The target is a DUF3168 domain-containing protein, or possibly one domain of it: MNIDTIPAALLTVGVPVSHYTASKQPDKYIVWAEDGQADSLWSDGRMQEQVVQGTIDYFTKTENDPKVAVIPNALIDADISFRLNSVQFEDETKYIHYEWIFEVV

The starting binder is a nanobody (VHH), numbered here sequentially and not by an antibody scheme: EVQLVESGGGLVQPGGSLTLSCAASGFTFSDYAKAWYRQAPGKKRELVAGVNRGGYAYYMDSVKGRFTISRDNAKNSVYLQMNSLRAEDTAVYYCAAITLDGGNRTYWGQGTLVTVSS

This is the structural model for those sequences.
């Protein structure tokens, strides 16, 4: 299991990437975090794989942002399992906020 | 063909500084994200720092504030400035070029050893 595949894939997107928290909040940026063990793969009463779940959060001030498609394509190309969890407009910050949930084995 | 050659490793005392360099050839340097990974004995290789095509840097938590990654597209080079070095920074450091176009591909250098010891 190599959690570093997450930031490695996100580096190919071309926007700022932070782990856990961003110290600066430019017009476009990504924050990712693991948030615990999702499911475990079991065989013969033993854990075979530890599955780690987490979030990838993209914040943008751009409507119809073309990066919205680039991020999931980077995850696909890195063989990372994910789903789109939510899309929200954040009234206080004026960001459009996309959140994906990822799983890595 | 892609080639990445690291240099600048060595022995340094705790609290010291070291600059790693990586010279790249055989591809269009500006098209790839660049990264430094490290591997300590008996440990998995881990991502230390990266710089993407837009020039934005990423750091693992334990090196944030101490290490600085930079790239020079004109010289096809990527650098890692390591300050306030600690014993746990001892590892072989690898330069990497990361592309996901047409599949998951990371190109690796041969590595340079950094030893932090009194």
């Amino acid at each position: 299991m190599n959690i570093d595949t997450i930031p490695a894939a996100l580096l190919t997107v071309g926007v700022p990437v932070s782990h856990y928290t961003a110290s600066k909040q430019p017009d476009k940026y990504i924050v990712w975090a693991e948030d615990g063990q999702a499911d475990s793969l079991w065989s013969d009463g033993r854990m075979q794989e530890q599955v780690v779940q987490g979030t990838i959060d993209y914040f943008t001030k751009t409507e119809n942002d073309p990066k919205v498609a680039v991020i999931p394509n980077a995850l696909i190309d890195a063989d990372i399992s994910f789903r789109l969890n939510s899309v929200q407009f954040e009234d206080e910050t004026k960001y459009i906020h996309y959140e994906w949930i990822f799983e890595v084995v | 063909e892609v080639q990445l050659v690291e240099s600048g490793g060595g022995l340094v005392q705790p609290g010291g500084s070291l600059t790693l360099s990586c010279a790249a050839s055989g591809f269009t340097f500006s098209d790839y994200a660049k990264a430094w990974y490290r591997q300590a004995p008996g440990k998995k290789r881990e991502l230390v720092a990266g710089v993407n095509r837009g020039g934005y840097a990423y750091y693992m938590d334990s090196v944030k504030g101490r290490f600085t990654i930079s790239r020079d597209n004109a010289k096809n080079s990527v650098y890692l400035q390591m300050n306030s070095l600690r014993a746990e920074d001892t590892a072989v450091y690898y330069c990497a070029a990361i592309t996901l176009d047409g599949g998951n591909r990371t190109y690796w250098g041969q590595g340079t050893l950094v030893t932090v010891s009194s």

The site combines helical surface with a neighboring loop and strand. From the binder's CDR1, Ala33 rests against target Leu11. In CDR2, Asn52, Tyr56 and Tyr58 cover target Pro7, Leu11 and the stretch from Gly14 to Val17. In CDR3, Ile98, Leu100 and Asn104 meet the target's helical residues Thr12, Ala74 and Ala78. The framework also takes part, with Leu47 lying against target Asp4 and Pro7, and Asp61 hydrogen-bonding to target His19. All structures here are computed, as is every judgment that binding rises, falls or holds; nothing was measured.

Trial 1 makes the CDR2 replacement Tyr58→Lys, and computed binding goes down sharply. The tyrosine lies against target Pro7 and Val17, whereas the lysine variant cannot be placed reliably on the target. A flexible, charged chain is probably a poor substitute for a broad ring on these nonpolar residues. The starting design remains the incumbent, the best so far and the basis for the next trial.

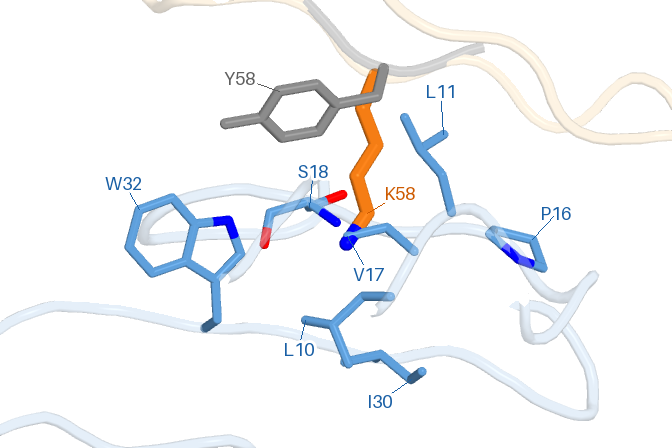
Tyr58→Lys is laid onto the earlier design's pose, with the old side chain gray, the new one orange, and target residues including Leu11, Val17 and Trp32 blue. Here and below, any dashes link polar atoms that lie close in one sampled model; the text goes by what most predictions agree on, which may be fewer bonds.

Trial 2, Asn104→Ile in CDR3, is predicted to stabilize the complex. The asparagine touches only target Ala78. Isoleucine keeps that contact, reaches target Ala8, and forms a backbone-to-backbone hydrogen bond with target Asp77. Elsewhere, new hydrogen bonds join the backbone of binder Arg45 to target Asn2, and binder Tyr58 to target Trp32. A patch of helical alanines plausibly suits a hydrocarbon side chain better than an amide. This variant becomes the incumbent.

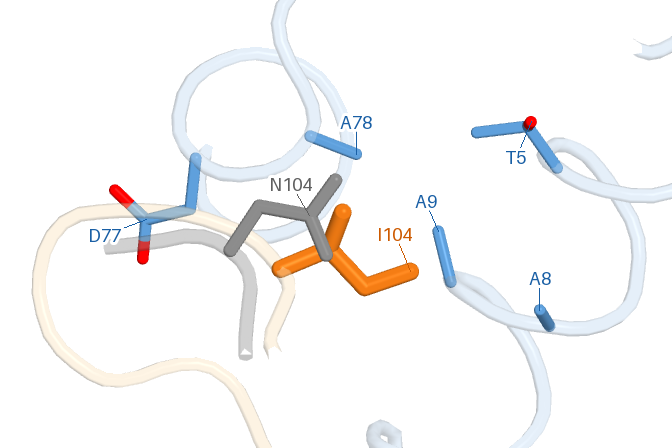
Asn104→Ile is shown with target Ala8, Ala9, Asp77 and Ala78.

In trial 3, Lys34→Met in CDR1, computed binding goes up. Neither residue makes a lasting contact with the target, so the contacts do not explain the gain. This position usually points into a nanobody's core, where methionine would be easier to bury than lysine, and it may help by supporting the loop. Met34 is carried forward alongside Ile104.

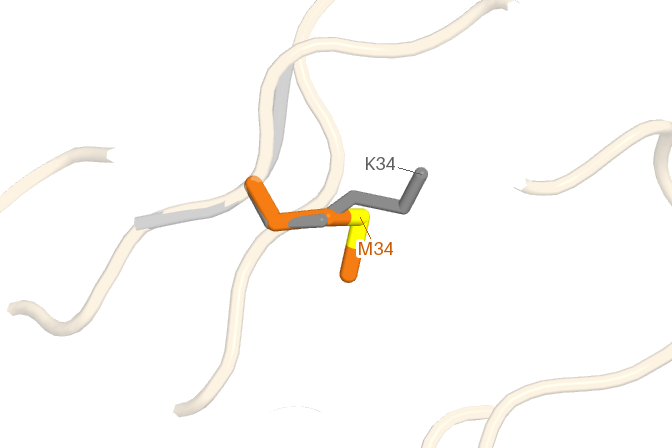
Lys34→Met is shown with no target residue near enough to draw.

Trial 4 introduces Thr99→His in CDR3 and leaves computed binding about level. Threonine only grazes target Thr12, and histidine has no persistent partner on the target. Binder Ile104 loses its contact with target Ala8 at no evident cost. The side chain at 99 seems to contribute little directly, and the incumbent keeps threonine.

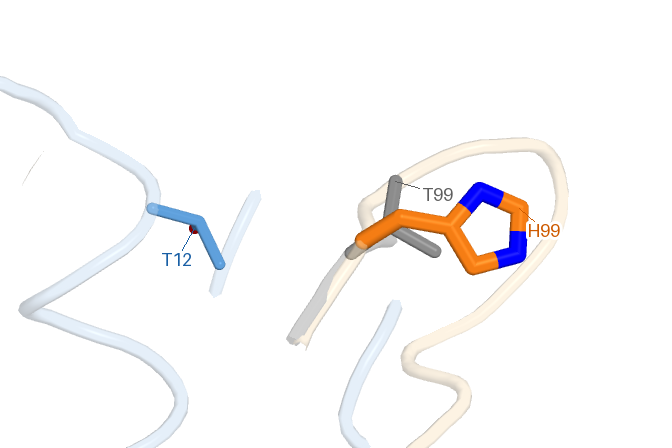
Thr99→His appears beside target Thr12.

Trial 5, Tyr56→Ile in CDR2, is predicted to destabilize the complex. Tyrosine covers target Val15 and Pro16, while isoleucine reaches only Pro16. Binder Asn52 also loses its contact with target Gly14 and its hydrogen bond to the Val15 backbone, and binder Tyr58 loses its bond to target Trp32. The shorter, branched side chain may change how the rest of CDR2 sits against the target loop. Tyr56 stays.

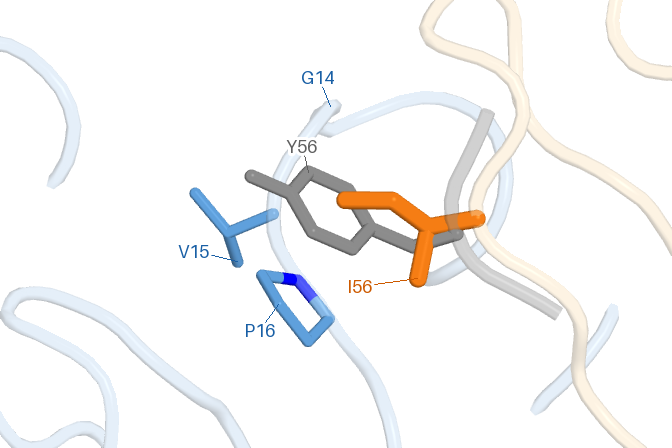
Tyr56→Ile is drawn with target Gly14, Val15 and Pro16.

With Tyr58→Arg in trial 6, computed binding goes far down. In the incumbent, this tyrosine contacts target Pro7, Val17 and His19 and hydrogen-bonds to Trp32. The arginine variant yields no dependable bound structure. Arginine has a flat end and can donate hydrogen bonds, yet it fares like lysine, suggesting that this spot needs an uncharged ring. The incumbent stands.

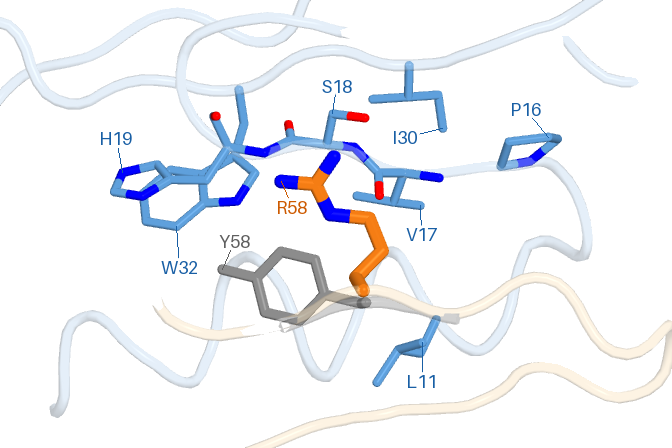
Tyr58→Arg is overlaid on the earlier design's pose, among target residues including Val17, His19 and Trp32.

Trial 7 tests Tyr56→Trp, and the predicted stability of the complex is essentially unchanged. Tryptophan keeps the contact with target Pro16 and gives up Val15, as isoleucine does, but the neighboring hydrogen bonds survive. Losing Val15 at this position is therefore unlikely to explain the isoleucine result alone. An aromatic face against proline may matter more. The incumbent retains tyrosine.

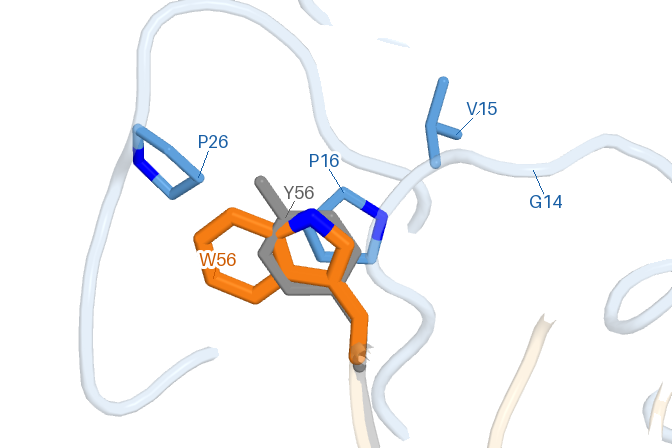
Tyr56→Trp is shown with target Gly14, Val15, Pro16 and Pro26.

Trial 8, Ala33→Leu in CDR1, is predicted to destabilize the complex severely. Alanine's methyl group sits against target Leu11, and with leucine in its place the binder finds no convincing position on the target. Although the partner is hydrophobic, there is probably too little room here for more hydrocarbon. Ala33 is kept.

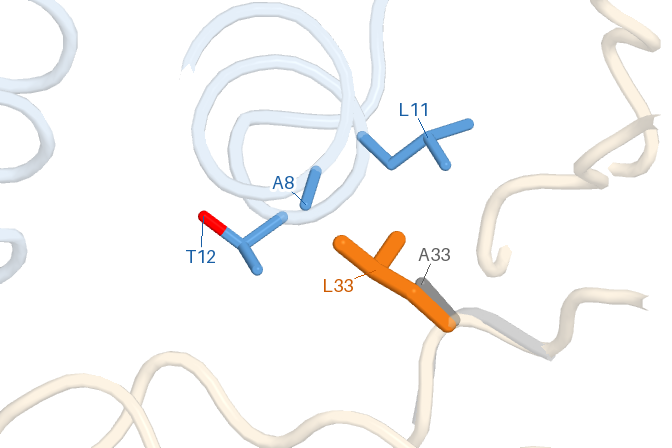
Ala33→Leu is laid onto the earlier design's pose beside target Ala8, Leu11 and Thr12.

Trial 9 makes Ala33→Met, and computed binding goes down steeply. No reliable arrangement takes the place of the alanine's fit against target Leu11. Methionine is unbranched and more adaptable than leucine, so the shared outcome points to size as the likely problem. The replacement is dropped.

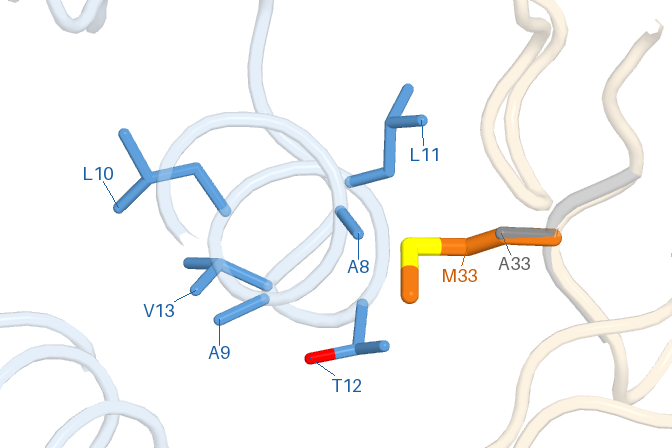
Ala33→Met is overlaid on the earlier design's pose, with target residues Ala8 through Val13.

In trial 10, Tyr56→Phe, computed binding holds about steady. Phenylalanine lies against target Val15 and Pro16 just as tyrosine does, so the hydroxyl appears dispensable. Taken with tryptophan and isoleucine, this suggests that position 56 favors an aromatic ring but is tolerant about which one. With no gain, the incumbent is unchanged.

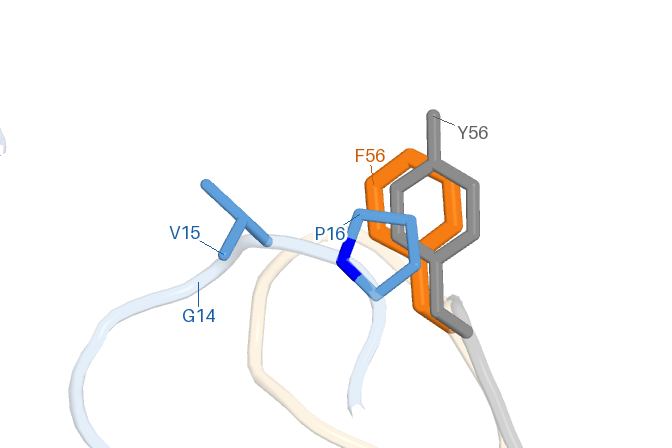
Tyr56→Phe appears with target Gly14, Val15 and Pro16.

Trial 11, Thr99→Pro, is predicted to destabilize the complex greatly. The variant has no trustworthy bound model, and threonine's faint contact with target Thr12 hardly accounts for that, since histidine gives it up harmlessly. The likelier cause is in the backbone. Proline removes an amide hydrogen and restricts rotation, which could distort CDR3. Thr99 remains.

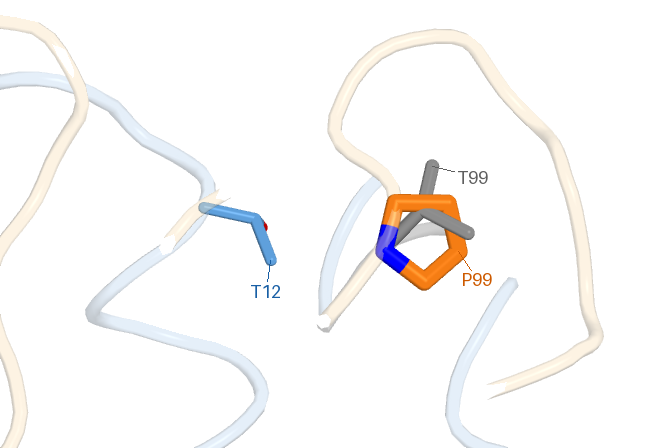
Thr99→Pro is placed on the earlier design's pose next to target Thr12.

Trial 12 brings Arg53→Tyr to CDR2, and computed binding goes down. Arginine hydrogen-bonds to the backbone of target Thr12, though it also lies near the positive charge of target Lys67. Tyrosine removes that repulsion but makes no lasting contact. Meanwhile, binder Tyr58 trades its hydrogen bond to target Trp32 for simple packing, and binder Ile104 loses a contact it has in the incumbent with target Ala9. Arginine's interactions apparently outweigh the nearby like charge, and it is retained.

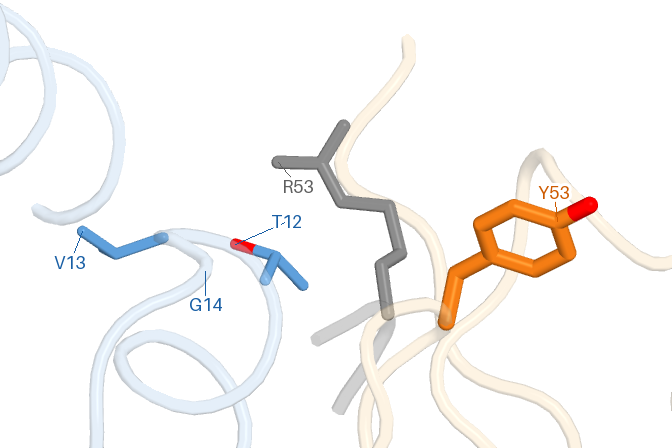
Arg53→Tyr is drawn with target Thr12, Val13 and Gly14.

Trial 13, Leu100→Asn in CDR3, is predicted to stabilize the complex. In the incumbent, leucine touches target Thr12, Ala74 and Asp77. Asparagine lets go of Ala74, keeps the others and adds a hydrogen bond to Asp77. Binder Ile104 also comes to rest against Asp77 while leaving target Ala8. An amide that can donate a hydrogen bond is plausibly a better neighbor for aspartate than a hydrocarbon is. Asn100 joins Met34 and Ile104 in the new incumbent.

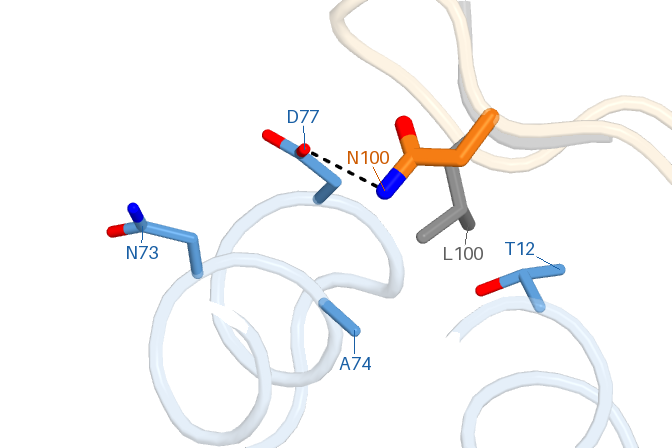
Leu100→Asn is shown with target Thr12, Asn73, Ala74 and Asp77.

For trial 14, Gly50→Arg in CDR2, computed binding goes down by a wide margin. Glycine just brushes target Leu11, and the arginine variant cannot be positioned with any certainty. Sparse contact need not mean spare room: having no side chain here probably lets the target approach closely, leaving nowhere for a long, charged one. Gly50 stays.

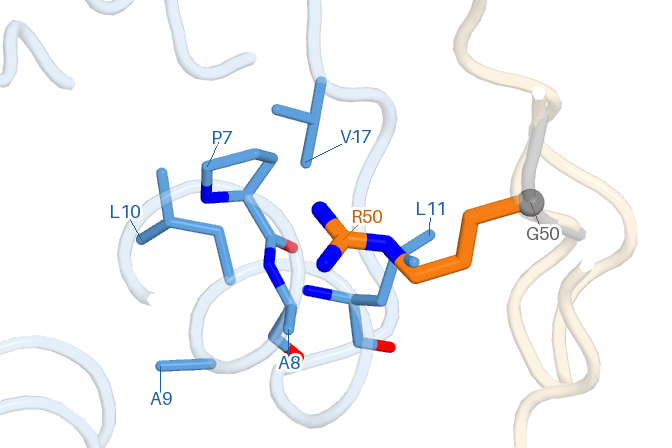
Gly50→Arg is laid onto the earlier design's pose, with target Pro7 through Leu11 and Val17.

Trial 15, Asn100→Gln, is predicted to destabilize the complex. Glutamine still touches and hydrogen-bonds to target Asp77, but it exchanges Thr12 for Ala74, and binder Ile104 loses target Ala9. The hydrogen bond alone thus seems insufficient. Of the residues tried here, only asparagine combines it with the Thr12 contact, perhaps because its shorter reach fits the gap. The incumbent keeps Asn100.

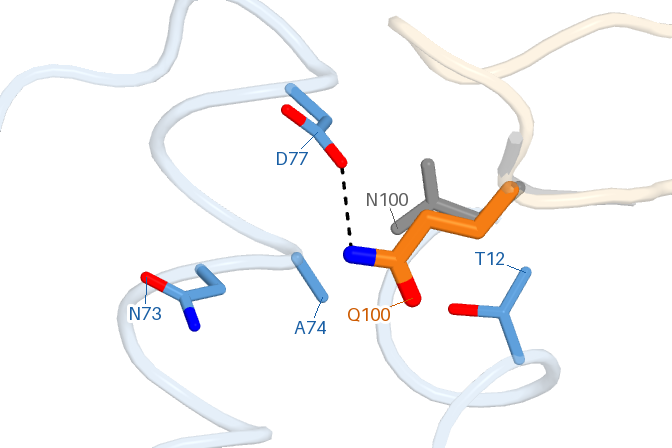
Asn100→Gln appears with target Thr12, Asn73, Ala74 and Asp77.

Trial 16 makes Ile98→Trp in CDR3, and computed binding goes down heavily. Isoleucine, which meets target Thr12 in the starting design, lies against Ala8 in the incumbent. With tryptophan, no credible bound arrangement emerges. Its rigid double ring is probably too large for the space beside this helix, and Ile98 is kept.

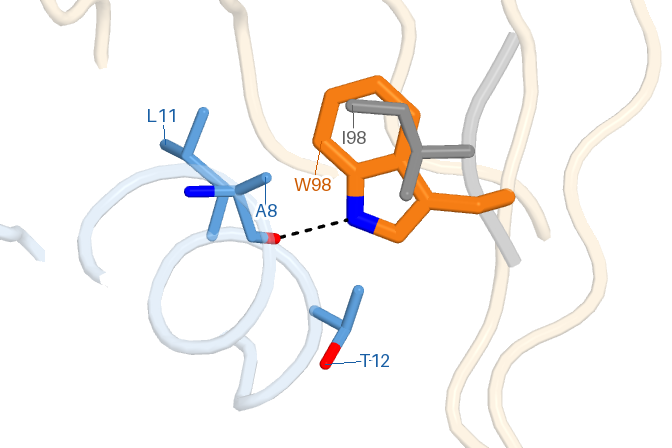
Ile98→Trp is overlaid on the earlier design's pose beside target Ala8, Leu11 and Thr12.

The best design overall carries Lys34→Met/Leu100→Asn/Asn104→Ile. Its interface is modelled with confidence, and its computed binding is far above that of the start. Its sequence is: EVQLVESGGGLVQPGGSLTLSCAASGFTFSDYAMAWYRQAPGKKRELVAGVNRGGYAYYMDSVKGRFTISRDNAKNSVYLQMNSLRAEDTAVYYCAAITNDGGIRTYWGQGTLVTVSS

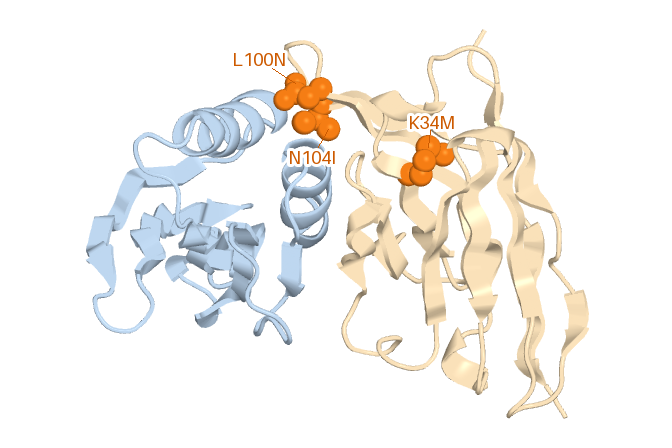
The whole final complex is shown with the target pale blue, the binder pale orange, and the side chains that differ from the start as orange spheres.

Against this target, the predictions favor aromatic side chains in CDR2. Binder Tyr58 spans target Pro7, Val17, Ser18 and His19 and hydrogen-bonds to Trp32, while position 56 accepts tyrosine, phenylalanine or tryptophan over target Pro16. Around them, binder Asn52 and Arg53 bond to the target backbone at Val15 and Thr12. Framework residues Arg45, Leu47, Asp61 and Lys64 add modelled hydrogen bonds to target Asn2, Asp4 and His19, though no trial tests their importance.

Along the helices, the predictions favor closely matched size and polarity. That means alanine at binder position 33 and glycine at 50 beside target Leu11, and a moderate aliphatic side chain at 98 against target Ala8. It also means a short amide at 100 for target Asp77, and isoleucine at 104 for target Ala9 and Ala78. Away from direct contact, methionine is preferred to lysine at 34.

The largest predicted penalties come from added bulk at binder positions 33, 50 or 98, a positive side chain at 58, and proline at 99. Isoleucine at 56, tyrosine at 53 and glutamine at 100 cost less in computed binding but are also best avoided.